# Mutating a minibinder against a DUF5615 protein

The target is a bacterial DUF5615 domain-containing protein, or possibly just one domain of it.

Target sequence: MTDIKLLADMNISPQTVTALQQQGLDIIRVSEVMDGTASDLEILEFARQENRVIVTQDLDFSMLLALGGYNKPSLITLRLSLTDPNIVTQKLIDTIPQVEQILTEGGAVTIEDASVRTRRLPMR

The 67-residue starting minibinder: QSIADLIAEQPLDDYDAYLELKRRVKEKYPNMSNTRLIEIVMIYKKYAKTMSNEEIEALLRQLGYIQ

This is the structural model for those sequences.
């Protein structure tokens, strides 16, 4: 059981969020804490303040971390060829324990079909 | 070379491309803040499908992001 707290972007299926919660992970959806007009920068700042790792399937938060030079929040980006919620859920269950330290310290993790790439924050 | 052209040269398909863009922009515009660069890139991405780089450059000047 990890102490990592997660914030799921809206492109993460509700089925995945529910399954991770059933595994005992502290994960919430952006829609639970912010209205639909919130910008990605506002979401990023919320995640930093609340010490939550953002989970997403697009590159918008990676852009913000790279250009902004921030050391938090940590980020998990899924770049999978199949985005079935069960596949996404299993990838997250398998990967988070392997990357818990970098997510805690400040890192960007990219999950691909056959690999997991990590980069420490701030991005250089 | 215009800032819109610099952005167009990068594939913008991972964070290494964004880091290279940041380096190139900071070389030409050493006083560019990280926040302003983010806003410029967001404007470029919003309009790149419907505007030329010259038109985006003009928009950035109109909005005060560049001189």
């Amino acid at each position: 059981m990890t102490d990592i707290k997660l914030l799921a972007d809206m492109n993460i299926s509700p089925q995945t969020v529910t399954a991770l919660q059933q595994q005992g992970l502290d994960i919430i959806r952006v829609s639970e804490v912010m209205d639909g007009t919130a910008s990605d920068l506002e979401i990023l700042e919320f995640a930093r303040q609340e010490n939550r790792v953002i989970v997403t399937q697009d590159l918008d938060f990676s852009m913000l971390l790279a250009l902004g030079g921030y050391n938090k929040p940590s980020l998990i980006t899924l770049r999978l060829s199949l985005t079935d919620p069960n596949i996404v859920t299993q990838k997250l269950i398998d990967t988070i324990p392997q990357v818990e330290q970098i997510l805690t310290e400040g890192g960007a993790v990219t999950i691909e079909d056959a690999s997991v790439r990590t980069r420490r924050l701030p991005m250089r | 070379q215009s800032i819109a052209d610099l952005i167009a040269e990068q594939p913008l398909d991972d964070y290494d491309a964004y880091l290279e863009l940041k380096r190139r922009v900071k070389e030409k515009y050493p006083n560019m803040s990280n926040t302003r660069l983010i806003e410029i890139v967001m404007i470029y991405k919003k309009y790149a499908k419907t505007m030329s780089n010259e038109e985006i450059e003009a928009l950035l000047r109109q909005l005060g992001y560049i001189q």

The site centers on a helical stretch of the target from D60 to G68, which includes the hydrophobic M63, L64 and L67. Nearby are R117 and R119 on a strand, and M123 and R124 in the terminal loop. The binder meets this surface mainly with its second and third helices.

Each round mutates the running best, which is initially the starting design. All structures and outcomes here are computed predictions, so experiments might tell a different story.

## Round 1: L37Y and I38L

Together, L37Y and I38L in helix 3 are predicted to impair binding severely. Both original residues rest against target L67, and I38 also reaches target L64. The variant has no reliable placement on the target. Tyrosine may be too bulky here, but its effect cannot be separated from that of I38L.

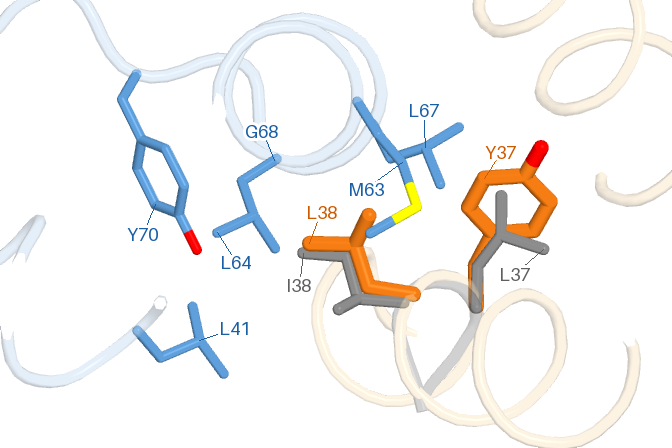
L37Y and I38L laid onto the earlier pose near target L64, L67 and Y70, with old side chains gray, new ones orange and target residues blue. Each close-up shows one of several predicted models, with close polar atoms joined by dashes; some don't hold up in repeat predictions, and the text doesn't count them.

## Round 2: K22F

K22F, in helix 2, is expected to reduce affinity sharply. The lysine lies along target L67 and hydrogen bonds to the backbone of target A66 and L67. Phenylalanine offers a nonpolar surface but no side-chain donor, which may explain why no convincing complex emerges.

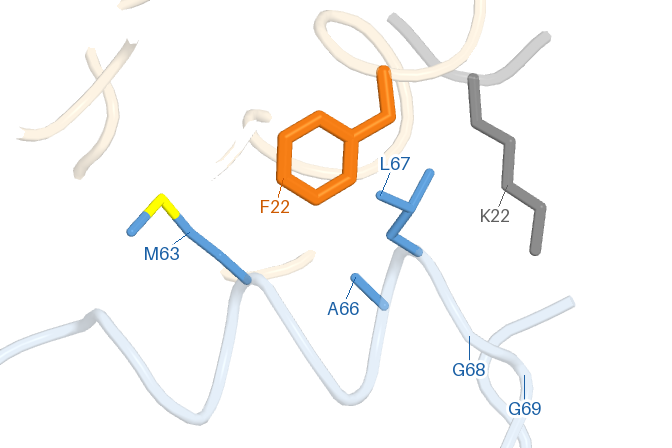
K22F beside target A66, L67 and G68.

## Round 3: Y15H and K45Y

With Y15H in helix 2 and K45Y in helix 3, the design is predicted to bind far worse. Y15 originally contacts target S62, R119 and M123, while K45 forms a salt bridge with target D60. Histidine is smaller and more polar than the tyrosine it replaces, and K45Y removes a charge. Either could matter, and the new pose is too uncertain to interpret.

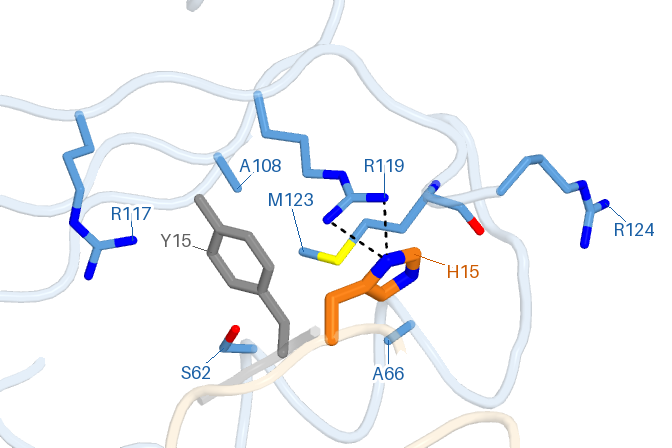
Y15H among target S62, R119 and M123.

## Round 4: K45V

On its own, K45V is predicted to be very harmful. A short, neutral valine cannot reproduce the lysine's salt bridge to target D60, and the variant finds no dependable pose. This suggests that the charge pair helps position the starting design, which would also fit round 3.

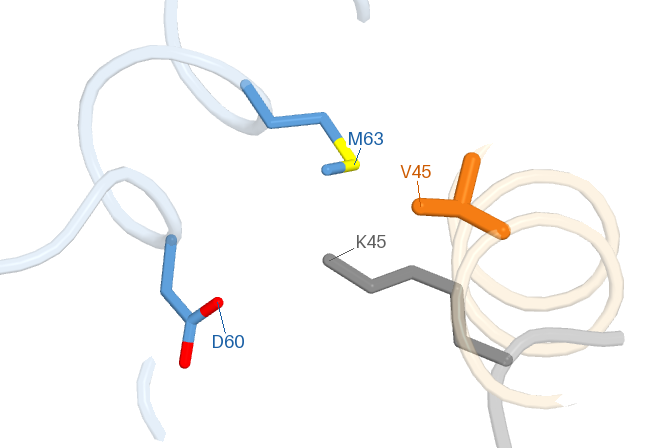
K45V near target D60 and M63.

## Round 5: Y15I

Y15I is predicted to improve binding, and the variant becomes the running best. Isoleucine touches the same target residues as tyrosine did: S62, R119 and M123. Since the partners are unchanged, the contacts alone do not explain the gain. A compact, branched hydrophobic side chain may simply fit more comfortably than a ring.

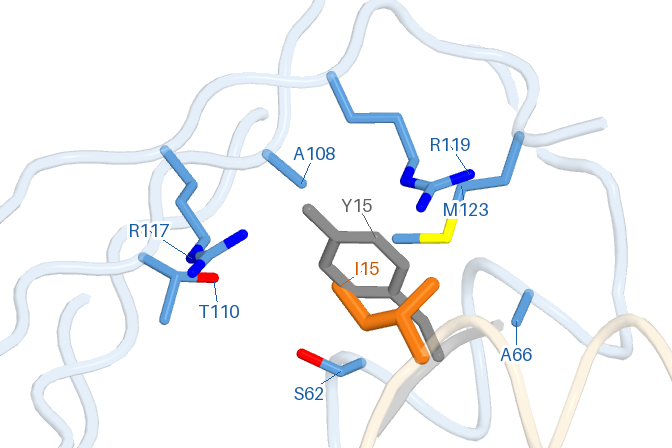
Y15I with target S62, R119 and M123 around it.

## Round 6: D13W and D14Y

The loop mutations D13W and D14Y are expected to reduce affinity. Beforehand, D13 grazes target L59 and R79, and D14 grazes L59. Afterward, W13 only brushes L59 and Y14 has no lasting partner. The rings thus add little packing, while removing negative charge that probably suits this arginine-rich region of the target.

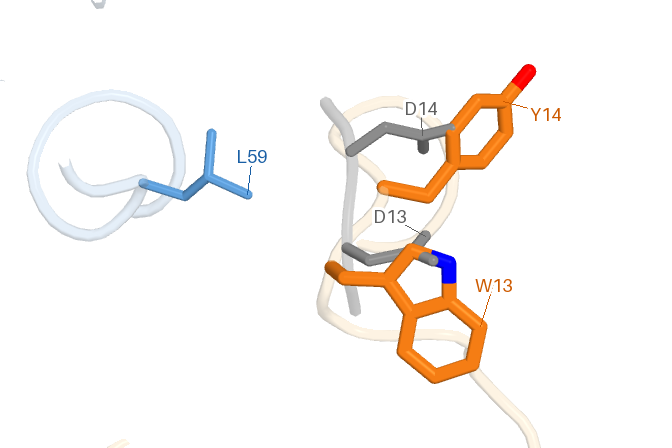
D13W and D14Y near target L59.

## Round 7: Y18R and L19F

A large loss of affinity is expected from Y18R with L19F, both in helix 2. Y18 leans on target M63 and L67, and L19 on target A66, M123 and R124. The variant cannot be placed with confidence. Arginine would bring a charge to a hydrophobic patch and phenylalanine could crowd its neighbors, so either may be responsible.

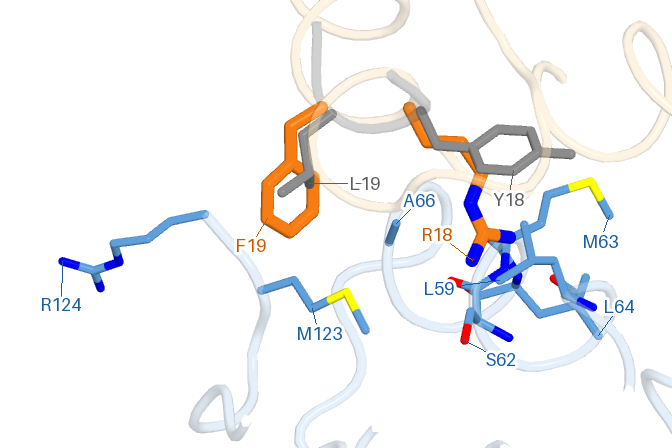
Y18R and L19F laid onto the earlier pose, with target M63, A66, M123 and R124.

## Round 8: N34G and M42R

Combining N34G and M42R in helix 3 is predicted to be harmful. N34 sits against target L67 and G68 and hydrogen bonds to the G68 backbone, whereas glycine keeps only faint contact. M42 skims target M63, and arginine adds just glancing contacts with target D40 and L64. The lost hydrogen bond is a plausible cause, though neither mutation is tested alone.

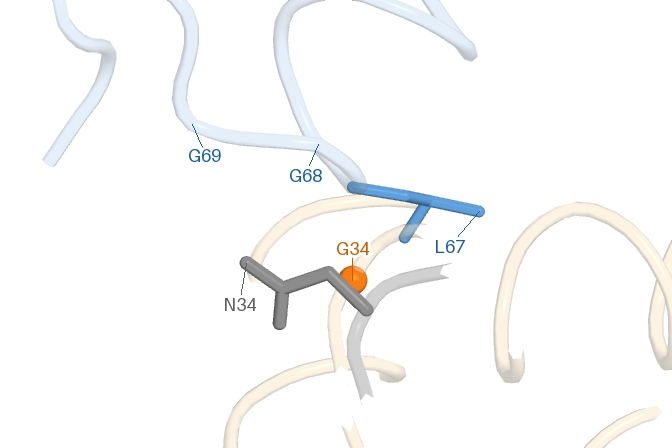
N34G next to target L67, G68 and G69.

## Round 9: A8S and R23I

A8S in helix 1 and R23I in helix 2 are together expected to enhance affinity, and both join Y15I in the running best. Neither position holds a contact with the target, before or after.

Elsewhere, binder D14 and D16 gain salt bridges to target R117, while I15 loses its packing against target R119 and L19 its packing against target A66. The pair may act indirectly, by shifting the pose or by reducing positive charge on a binder that faces arginines.

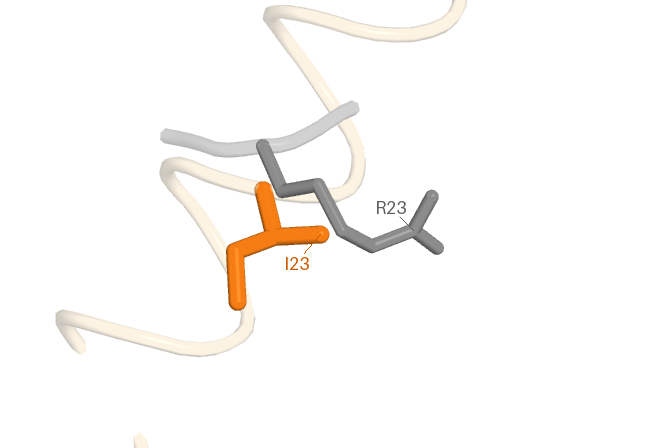
R23I, with no target residue close enough to draw.

## Round 10: K49G

K49G is predicted to be harmless but brings no gain, so the running best stays. Neither lysine nor glycine engages the target from this loop, which probably explains why the side chain is dispensable.

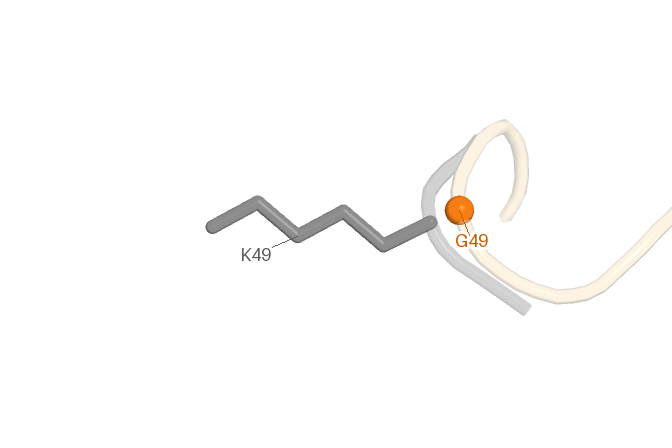
K49G, with no target residue in drawing range.

## Round 11: I43T

Predicted binding is about the same with I43T, which is not kept. Although it belongs to helix 3, position 43 makes no stable target contact as isoleucine or as the more polar threonine. Even an interface helix can have tolerant positions.

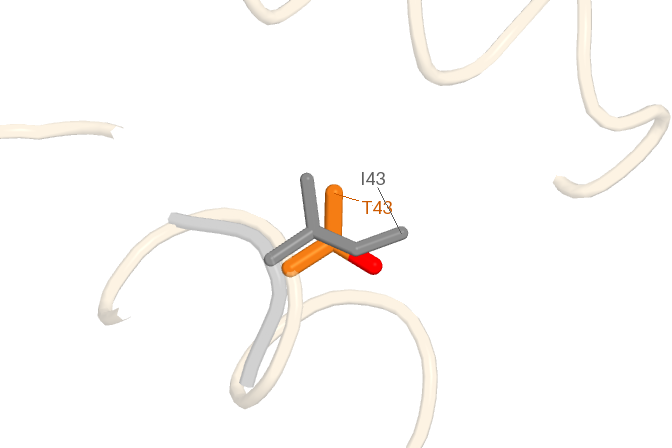
I43T, too far from the target for any of its residues to appear.

## Round 12: L37K

The L37K variant is predicted to bind much worse. Leucine makes a hydrophobic contact with target L67, and with lysine there is no trustworthy pose. The likely problem is the cost of burying a charged group against a nonpolar partner.

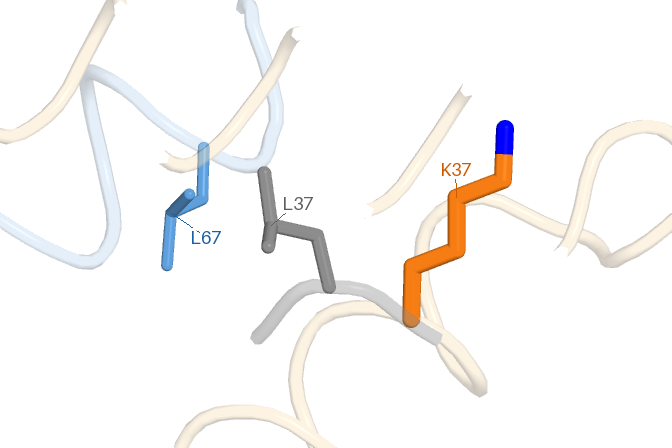
L37K beside target L67.

## Round 13: S2T and L63K

S2T, in the N-terminal loop, and L63K, in the binder's helix 4, are expected to leave affinity essentially unchanged. Both positions stay out of the interface with either side chain, consistent with that result. Neither mutation is carried forward.

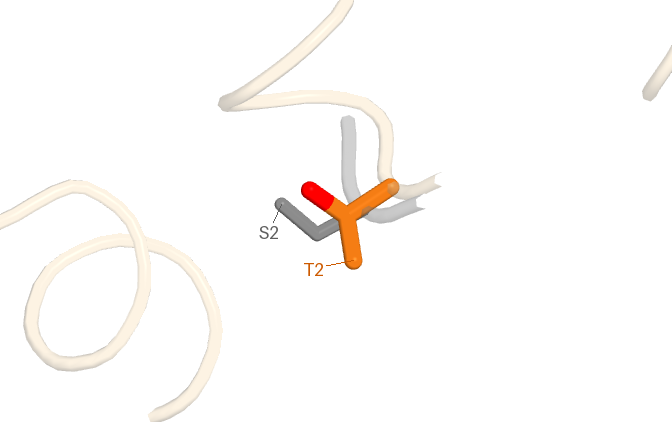
S2T, with no target residue near enough to show.

## Round 14: N34Q and L37W

Pairing N34Q with L37W is predicted to impair binding greatly. The longer glutamine loses the hydrogen bond to target G68 and only grazes L67 and G68, while tryptophan gives up leucine's contact with target L67. Binder D14 also loses its salt bridge to target R117, and I38 its packing against target L64. The added bulk may unseat the binder well beyond the mutated positions.

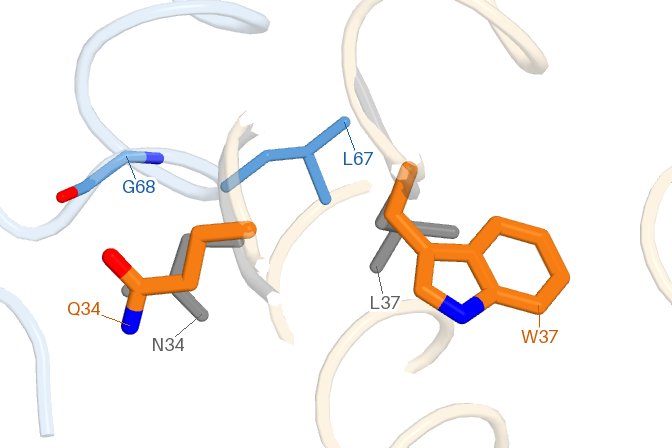
N34Q and L37W near target L67 and G68.

## Round 15: S2T and L19V

S2T with L19V is predicted to be harmless, though no improvement, and the running best stands. Position 2 remains away from the interface. At position 19, valine keeps leucine's contact with target M123 and trades target R124 for A66, apparently an even exchange.

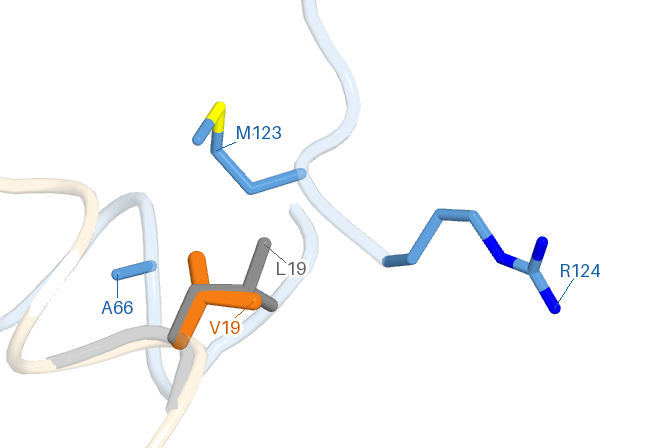
L19V among target A66, M123 and R124.

## Round 16: D14W

D14W is expected to reduce affinity steeply. The loop aspartate pairs with target R117, whereas tryptophan merely brushes target L59. Binder D16 loses its bridge to R117 too. I15 and L19 regain contact with target R119 and A66, respectively, but that packing seems a poor substitute for the charge pairs.

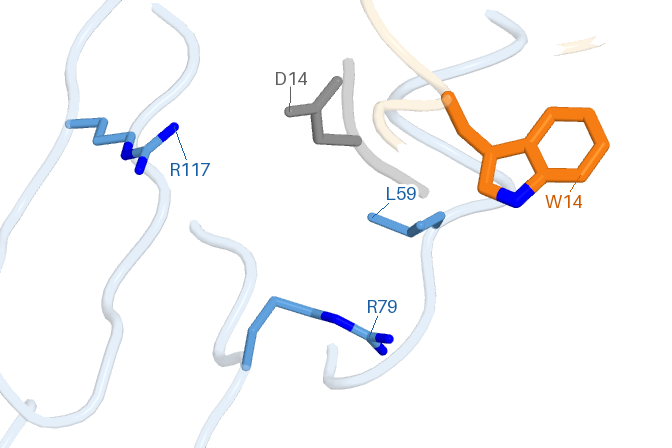
D14W with target L59, R79 and R117.

## Round 17: D5E

Little change in binding is predicted for D5E, and it is not adopted. The mutation lengthens a helix 1 side chain while preserving its charge, and neither version has a persistent target contact.

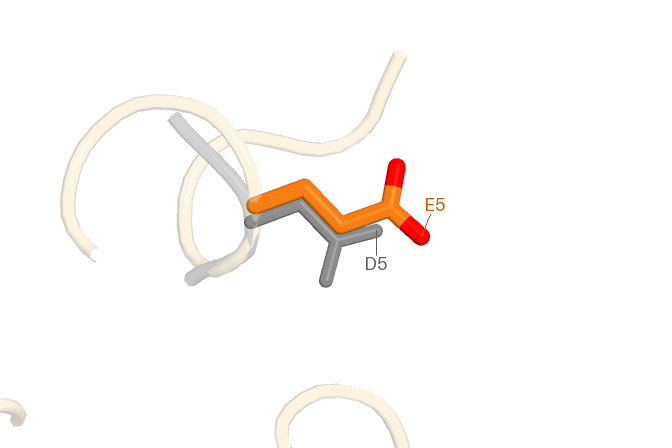
D5E, with no target residue close enough to include.

## What the target wants from a binder

The overall best is the round 9 design, which carries A8S, Y15I and R23I. It is predicted to bind far better than the start, with a confidently modelled interface.

Final sequence: QSIADLISEQPLDDIDAYLELKIRVKEKYPNMSNTRLIEIVMIYKKYAKTMSNEEIEALLRQLGYIQ

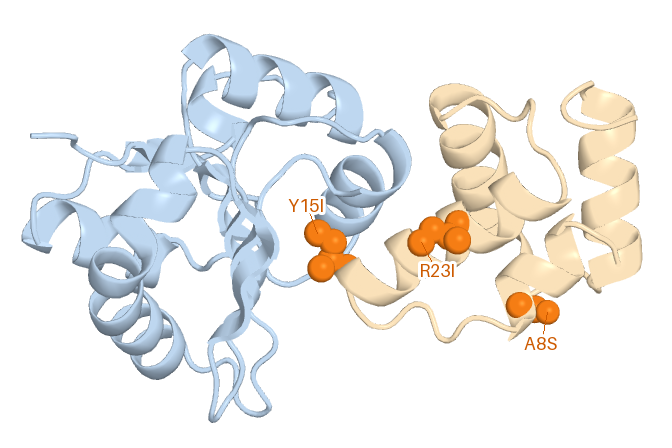
The final complex, with the target pale blue, the binder pale orange and the A8S, Y15I and R23I side chains as orange spheres.

The predictions favor hydrophobic cover for target M63, L64 and L67, supplied by binder Y18, L37, I38, V41 and M42. At the edge of this patch, they favor hydrogen bond donors, with binder K22 and N34 reaching the backbone of target A66 and G68. Near target M123, they favor aliphatic side chains: isoleucine at binder position 15, and leucine or valine at 19.

They also favor acids at binder positions 14 and 16, both pairing with target R117 and the latter with R119 as well. Binder K45 looks worth keeping, since replacing it in the starting design is predicted to be very harmful, although its bridge to target D60 is not among the final contacts.

The clearest things to avoid, judging by the predictions for single mutations, are aromatic replacements for binder D14 or K22 and a positive charge at 37. Large rings at 37 also look unfavorable, but appear only in paired mutations. Binder positions 2, 5, 43, 49 and 63 seem to tolerate the substitutions tried, without any predicted gain.